Q: What is the target, and where does the binder sit on it?

A: It is a STAS/SEC14 domain-containing protein from the Terrabacteria group, possibly just one domain of it. The binder, an antibody Fv, is modelled against a surface of helices and loops that includes the C-terminal tail. All structures and binding outcomes here are computed predictions, not laboratory measurements.

Q: The target sequence is MTTVQFKTDNSVELELLQKINQALPEELQQQYNDLSAKMRSQTITPEEHQDLLTLIDIVEQADGDRLQHLIQLSQLRNISLAELMKQLQIHPQLVYV

The starting Fv is VH: QVQLVQSGAEVKKPGASVKVSCKASGYSLSKRAISWVRQAPGQGLEWMGVIEPDGSTKYAQKLQGRVTMTTDTSTSTAYMELRSLRSDDTAVYYCARLVPQVLNVWGQGTTVTVSS VL: DIQMTQSPSSLSASVGDRVTITCRASEDINFWLSWYQQKPGKAPKLLIYAADQLQTGVPSRFSGSGSGTDFTLTISSLQPEDFATYYCQQSFKSITFGQGTKLEIK

How are the residues labelled?

A: H: marks the heavy chain and L: the light chain, and target residues have no prefix. Numbering runs sequentially along each chain, not by an antibody scheme. Each candidate is compared with the parent, the best design up to that point.

Q: Briefly: H:Val99Ile, in CDR-H3, and predicted binding?

A: It impairs it, and the mutation is dropped. The valine rests against Leu53 and Ile56 on a target helix. Isoleucine adds only a methyl group, so the space may be tight, but the candidate's pose is too uncertain to show that.

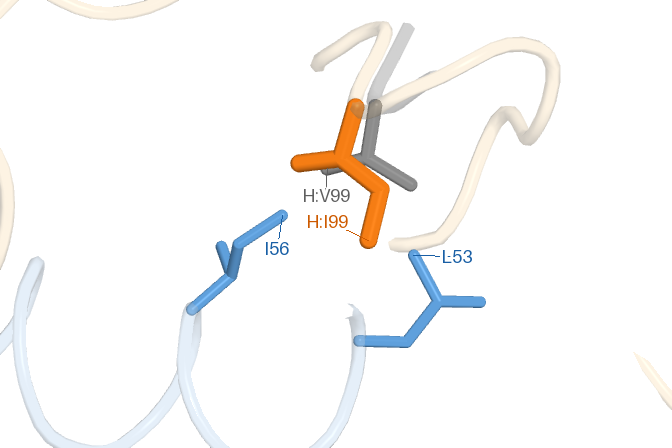
H:Val99Ile beside target Leu53 and Ile56, with the old side chain gray, the new one orange and target residues blue. Throughout, dashed lines are the polar contacts of just the one model drawn; only those that persist from model to model count as bonds in the text.

Q: Is it true that L:Gln53Leu, in CDR-L2, would leave predicted binding unaffected?

A: No, it would drop sharply, so the glutamine stays. It lies against Pro46 and Gln50, and a polar amide may suit this partly polar spot better than leucine does. With no reliable pose for the candidate, that remains an inference.

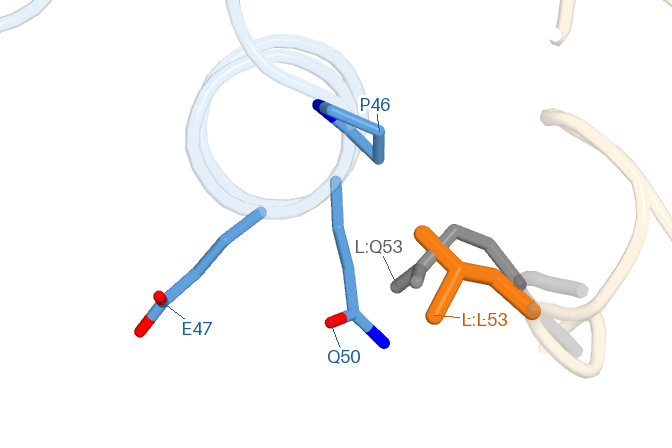
L:Gln53Leu with target Pro46, Glu47 and Gln50.

Q: Would H:Ser30Gly, in CDR-H1, tighten or loosen the modelled grip?

A: Neither, likely, and the parent stands. The serine only grazes Leu94, and glycine makes no lasting contact. Next door, H:Lys31 trades its salt bridge to Asp63 for contact with Tyr96, while H:Pro100 loses touch with Val97, all with little net effect.

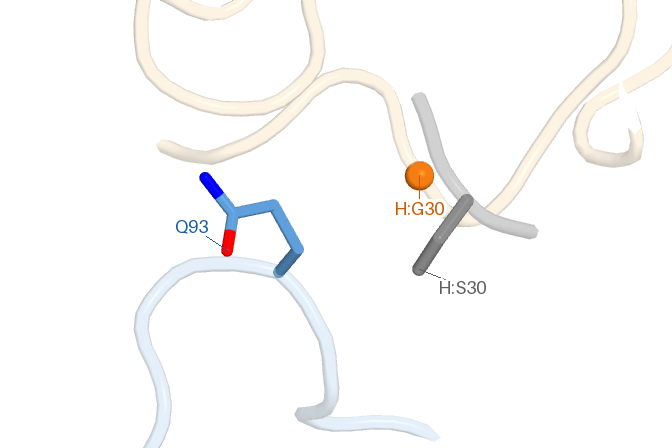
H:Ser30Gly near target Gln93, with the old binder laid onto the new pose.

Q: True or false: compared with the parent, H:Arg97Trp, at the base of CDR-H3, changes predicted binding very little.

A: False; it deteriorates, and the arginine is kept. It forms salt bridges with Asp57 and Glu60, which a bulky, neutral tryptophan cannot do. Losing the charge pairing is a plausible cause, though the candidate cannot be placed with confidence.

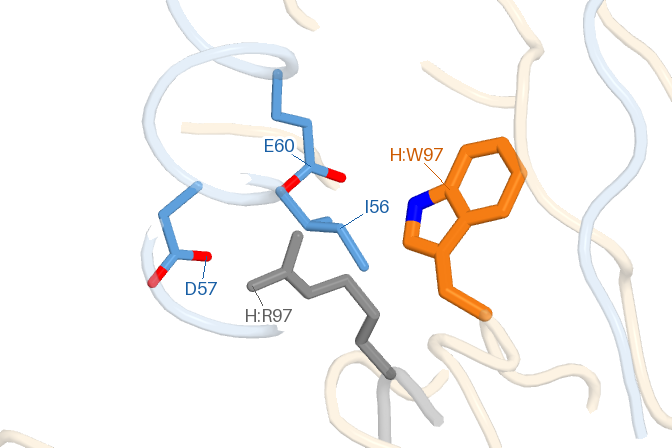
H:Arg97Trp with target Ile56, Asp57 and Glu60.

Q: What's H:Pro100Ala, in CDR-H3, likely to do to binding?

A: It is predicted to enhance it, and this candidate becomes the parent. Proline touches Met39, Ile56 and Val97, and its backbone hydrogen-bonds to His49. Alanine keeps the Met39 contact and the His49 bond, and adds a backbone-to-backbone hydrogen bond with Val97. Unlike proline, it has an amide hydrogen to donate and leaves the backbone freer, either of which may help. The gain comes even though H:Arg32 loses its hydrogen bond to target Tyr32 and its packing against Ile56 and Glu60.

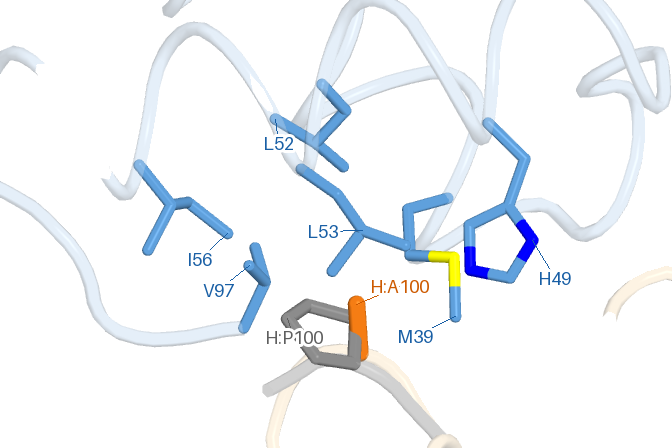
H:Pro100Ala among target Met39, His49, Leu52, Leu53, Ile56 and Val97.

Q: Is the H:Ser30Thr candidate predicted to bind less or more avidly than the parent?

A: About equally avidly, so it is not adopted. Neither serine nor threonine holds a contact with the target. Together with the glycine result, this suggests that small side chains are interchangeable here.

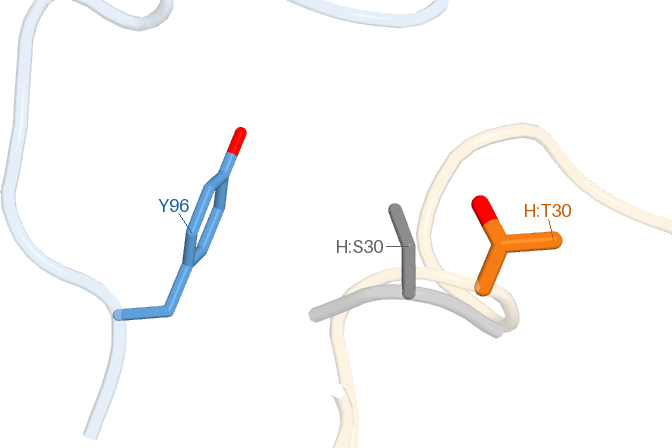
H:Ser30Thr near target Tyr96.

Q: Briefly: H:Val102Leu, in CDR-H3, and predicted binding?

A: It improves it, and the mutation is carried forward. In the parent, valine only brushes His49 and Leu53. Leucine reaches farther and settles against Leu53, probably burying more hydrophobic surface. The backbone of L:Phe92 also gains a hydrogen bond to Gln42, while the H:Lys31 salt bridge to Asp63 lapses and L:Ala50 and L:Gln53 lose contact with Pro46.

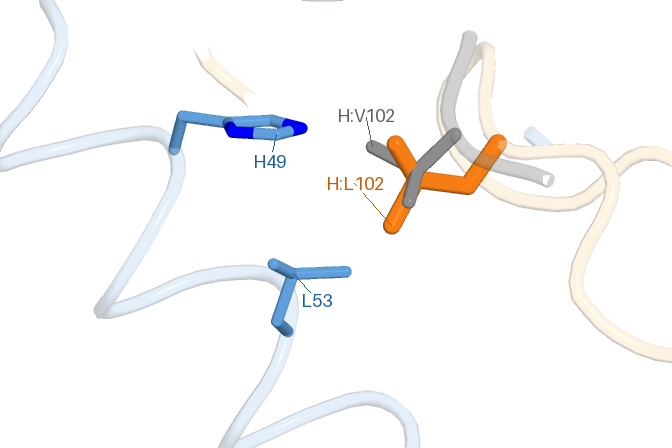
H:Val102Leu beside target His49 and Leu53.

Q: Is it true that H:Leu29Phe, in CDR-H1, would leave predicted binding unaffected?

A: Yes, essentially unaffected, and the parent is retained. Leucine touches Leu67 and Met85, whereas phenylalanine finds no consistent partner. H:Lys31 recovers its salt bridge with Asp63, which may offset the lost packing.

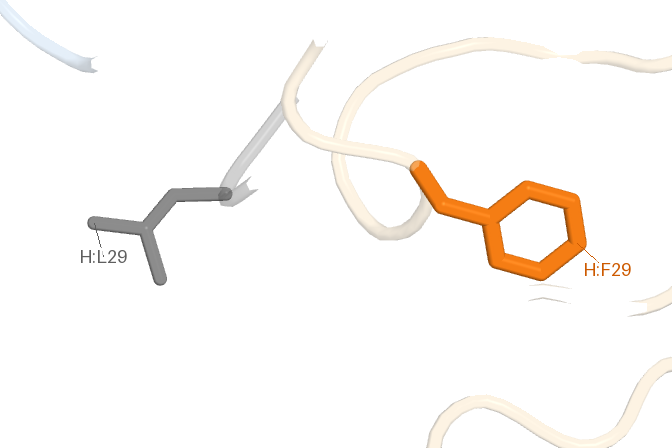
H:Leu29Phe with the old binder laid onto the new pose and no target residue close enough to draw.

Q: Would L:Phe31Asp, in CDR-L1, tighten or loosen the modelled grip?

A: Loosen it, so phenylalanine stays. Its ring spans Thr45, Pro46 and His49, while the short, charged aspartate reaches only Pro46. The neighbors shift too: L:Trp32 exchanges His49 for Gln42, L:Tyr49 loses its hydrogen bond to Gln50, and L:Gln53 moves from Gln50 to Pro46, joined there by L:Ala50. The ring seems to help seat the light chain.

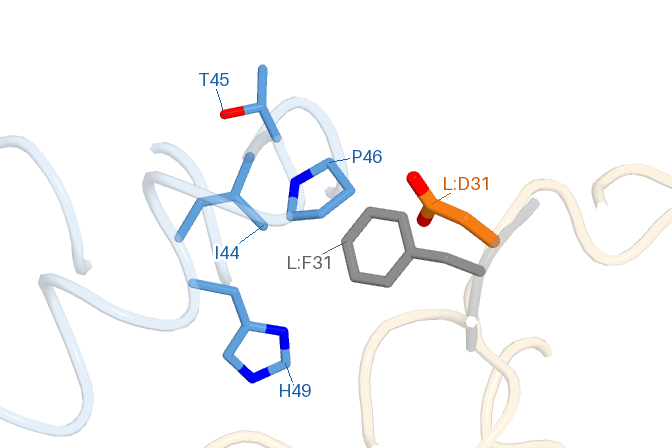
L:Phe31Asp with target Ile44, Thr45, Pro46 and His49.

Q: True or false: compared with the parent, H:Lys31Ile, in CDR-H1, changes predicted binding very little.

A: False; it improves, and this candidate takes over as parent. Lysine makes only glancing contact with Pro92 and Tyr96. Isoleucine nestles against Pro92 and Leu94, and its backbone hydrogen-bonds to the backbones of Gln93 and Val95. H:Leu29 also gains a backbone bond with Gln93, H:Arg32 meets Val95, and H:Pro53 meets Leu94. A hydrophobic, beta-branched residue favors an extended backbone, which probably helps the loop pair with the target's tail as neighboring strands do.

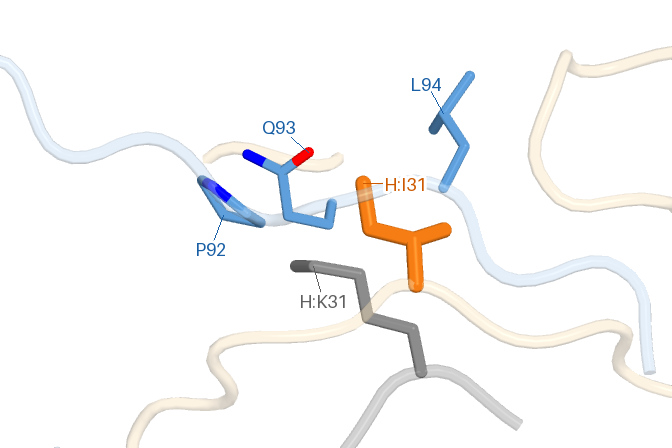
H:Lys31Ile beside target Pro92, Gln93 and Leu94.

Q: What's H:Ala100Pro, restoring the original residue, likely to do to binding?

A: It is predicted to diminish it greatly, so alanine remains. Both residues make the backbone hydrogen bond to His49. Proline adds contacts with Met39, Leu52, Ile56 and Val97, and H:Val99 picks up Leu53, so the contacts do not explain the drop. Alanine's bond to Val97 is absent from this parent, so it cannot be the whole reason either. Proline's rigid ring may strain or crowd the fit.

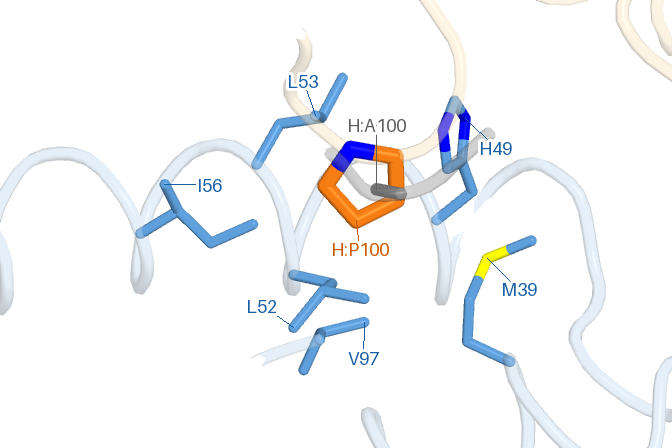
H:Ala100Pro among target Met39, His49, Leu52, Leu53, Ile56 and Val97.

Q: Is the L:Phe31Leu candidate predicted to bind less or more avidly than the parent?

A: Less avidly, and it is set aside. Phenylalanine covers Thr45 and Pro46, but leucine holds only Pro46. H:Leu102 gains contact with His49, while the hydrogen bond from L:Tyr49 to Gln50 disappears, as it does with aspartate. Hydrophobicity alone appears insufficient here; the ring's size and flat shape probably matter.

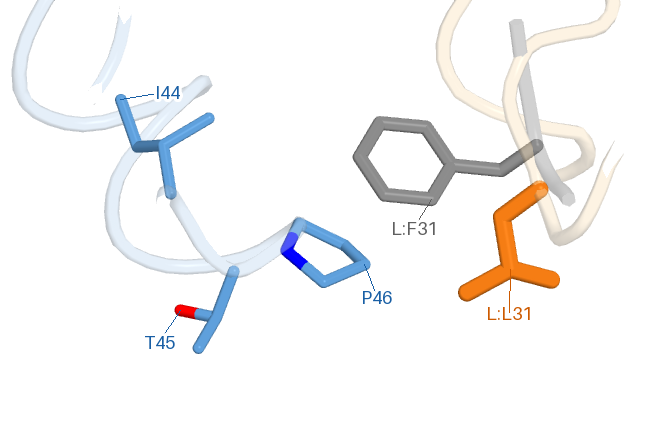
L:Phe31Leu with target Ile44, Thr45 and Pro46.

Q: Briefly: H:Pro53Met, in CDR-H2, and predicted binding?

A: It impairs it, and proline is retained. Proline sits against Leu94 and Tyr96 in the tail. Methionine keeps only Tyr96, and H:Tyr27 loses contact with Leu81. A compact ring may fit here, or shape the loop, better than a long, flexible side chain.

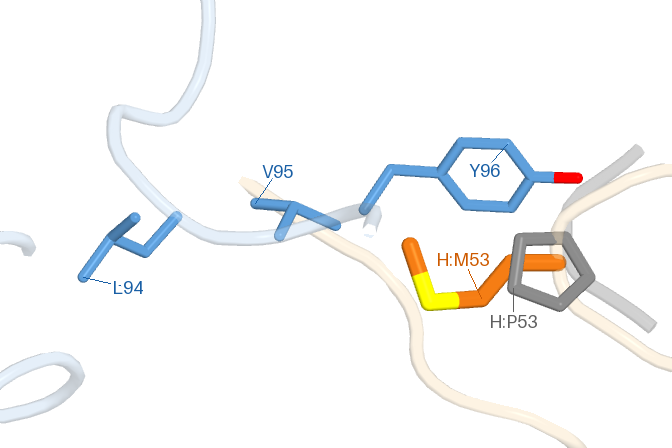
H:Pro53Met beside target Leu94, Val95 and Tyr96.

Q: Is it true that H:Arg32Tyr, in CDR-H1, would leave predicted binding unaffected?

A: Yes, essentially unaffected, so the parent keeps its arginine. That residue forms a salt bridge with Glu60, leans on Val95 and hydrogen-bonds to the backbone of Val97. Tyrosine preserves only the Val95 contact. The polar bonds seem to add little net benefit, perhaps because water competes for them.

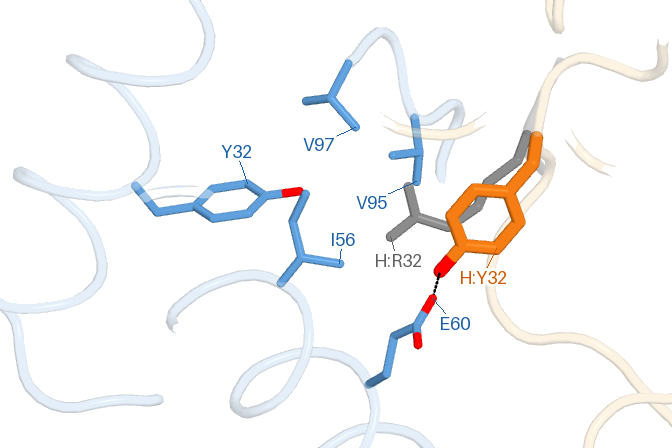
H:Arg32Tyr with target Tyr32, Ile56, Glu60, Val95 and Val97.

Q: On the current parent, would H:Leu29Phe tighten or loosen the modelled grip?

A: Loosen it, and leucine stays. It now lies among Asp63, Arg66, Leu67, Leu70 and Met85, with a backbone bond to Gln93. Phenylalanine keeps most of those neighbors and adds Ile90, but loses Asp63 and the Gln93 bond. H:Tyr27 also comes away from Leu67 and Leu81, and H:Ile31 from Pro92. The same mutation is neutral before H:Lys31Ile, so the larger ring probably costs something only once the loop is closely seated.

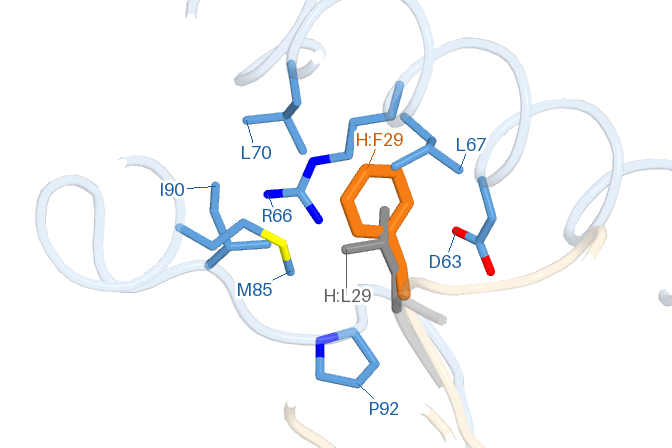
H:Leu29Phe among target Asp63, Arg66, Leu67, Leu70, Met85, Ile90 and Pro92.

Q: True or false: compared with the parent, L:Ser94Gly, in CDR-L3, changes predicted binding very little.

A: True, and the parent is unchanged. Neither serine nor glycine engages the target consistently, so removing the side chain has little to disturb.

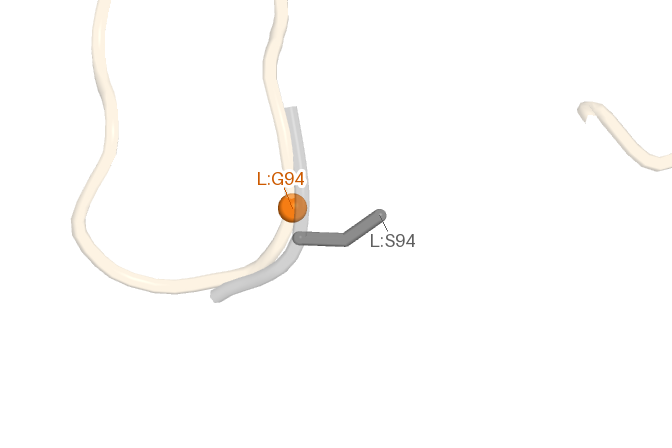
L:Ser94Gly, with no target residue close enough to draw.

Q: Which design comes out best overall?

A: The one carrying H:Pro100Ala, H:Val102Leu and H:Lys31Ile. It is predicted to bind far better than the starting Fv, although its modelled interface is only moderately confident.

Its sequence is VH: QVQLVQSGAEVKKPGASVKVSCKASGYSLSIRAISWVRQAPGQGLEWMGVIEPDGSTKYAQKLQGRVTMTTDTSTSTAYMELRSLRSDDTAVYYCARLVAQLLNVWGQGTTVTVSS VL: DIQMTQSPSSLSASVGDRVTITCRASEDINFWLSWYQQKPGKAPKLLIYAADQLQTGVPSRFSGSGSGTDFTLTISSLQPEDFATYYCQQSFKSITFGQGTKLEIK

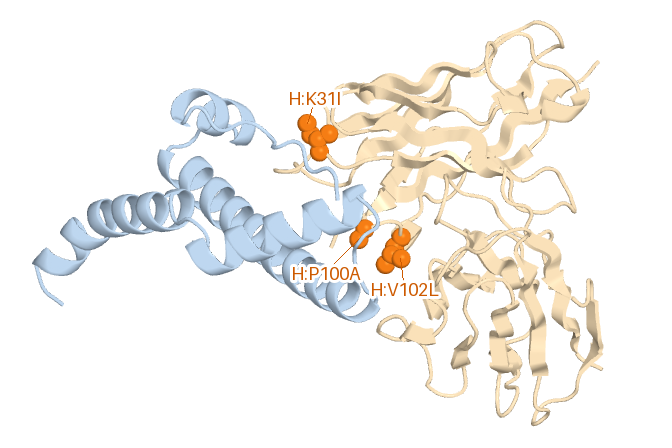
The whole final complex, with the target pale blue, the binder pale orange and the side chains that differ from the start as orange spheres.

Q: What does this target want from a binder?

A: Along the target's tail, the predictions favor backbone pairing backed by hydrophobic side chains. H:Ile31 bonds to Gln93 and Val95 while resting on Pro92 and Leu94, and a compact H:Pro53 meets Leu94 and Tyr96. H:Leu29 and H:Tyr27 cover the nearby patch around Leu67 and Met85.

Against the helix bearing His49, Leu53 and Ile56, they favor carefully sized nonpolar residues: H:Val99, a small H:Ala100 and a longer H:Leu102. The positive H:Arg97 is favored opposite Glu60, whereas the charge of H:Arg32 appears dispensable. On the light chain, they favor aromatic L:Phe31 over Thr45 and Pro46, and polar L:Gln53 beside Gln50. L:Trp32 and L:Tyr49 also line the interface, though neither is varied.

The predictions argue against proline at H:100, leucine at L:53, aspartate or leucine at L:31, tryptophan at H:97, methionine at H:53, and extra bulk at H:99 or in the seated H:29. Small swaps at H:30 and L:94 offer no expected gain.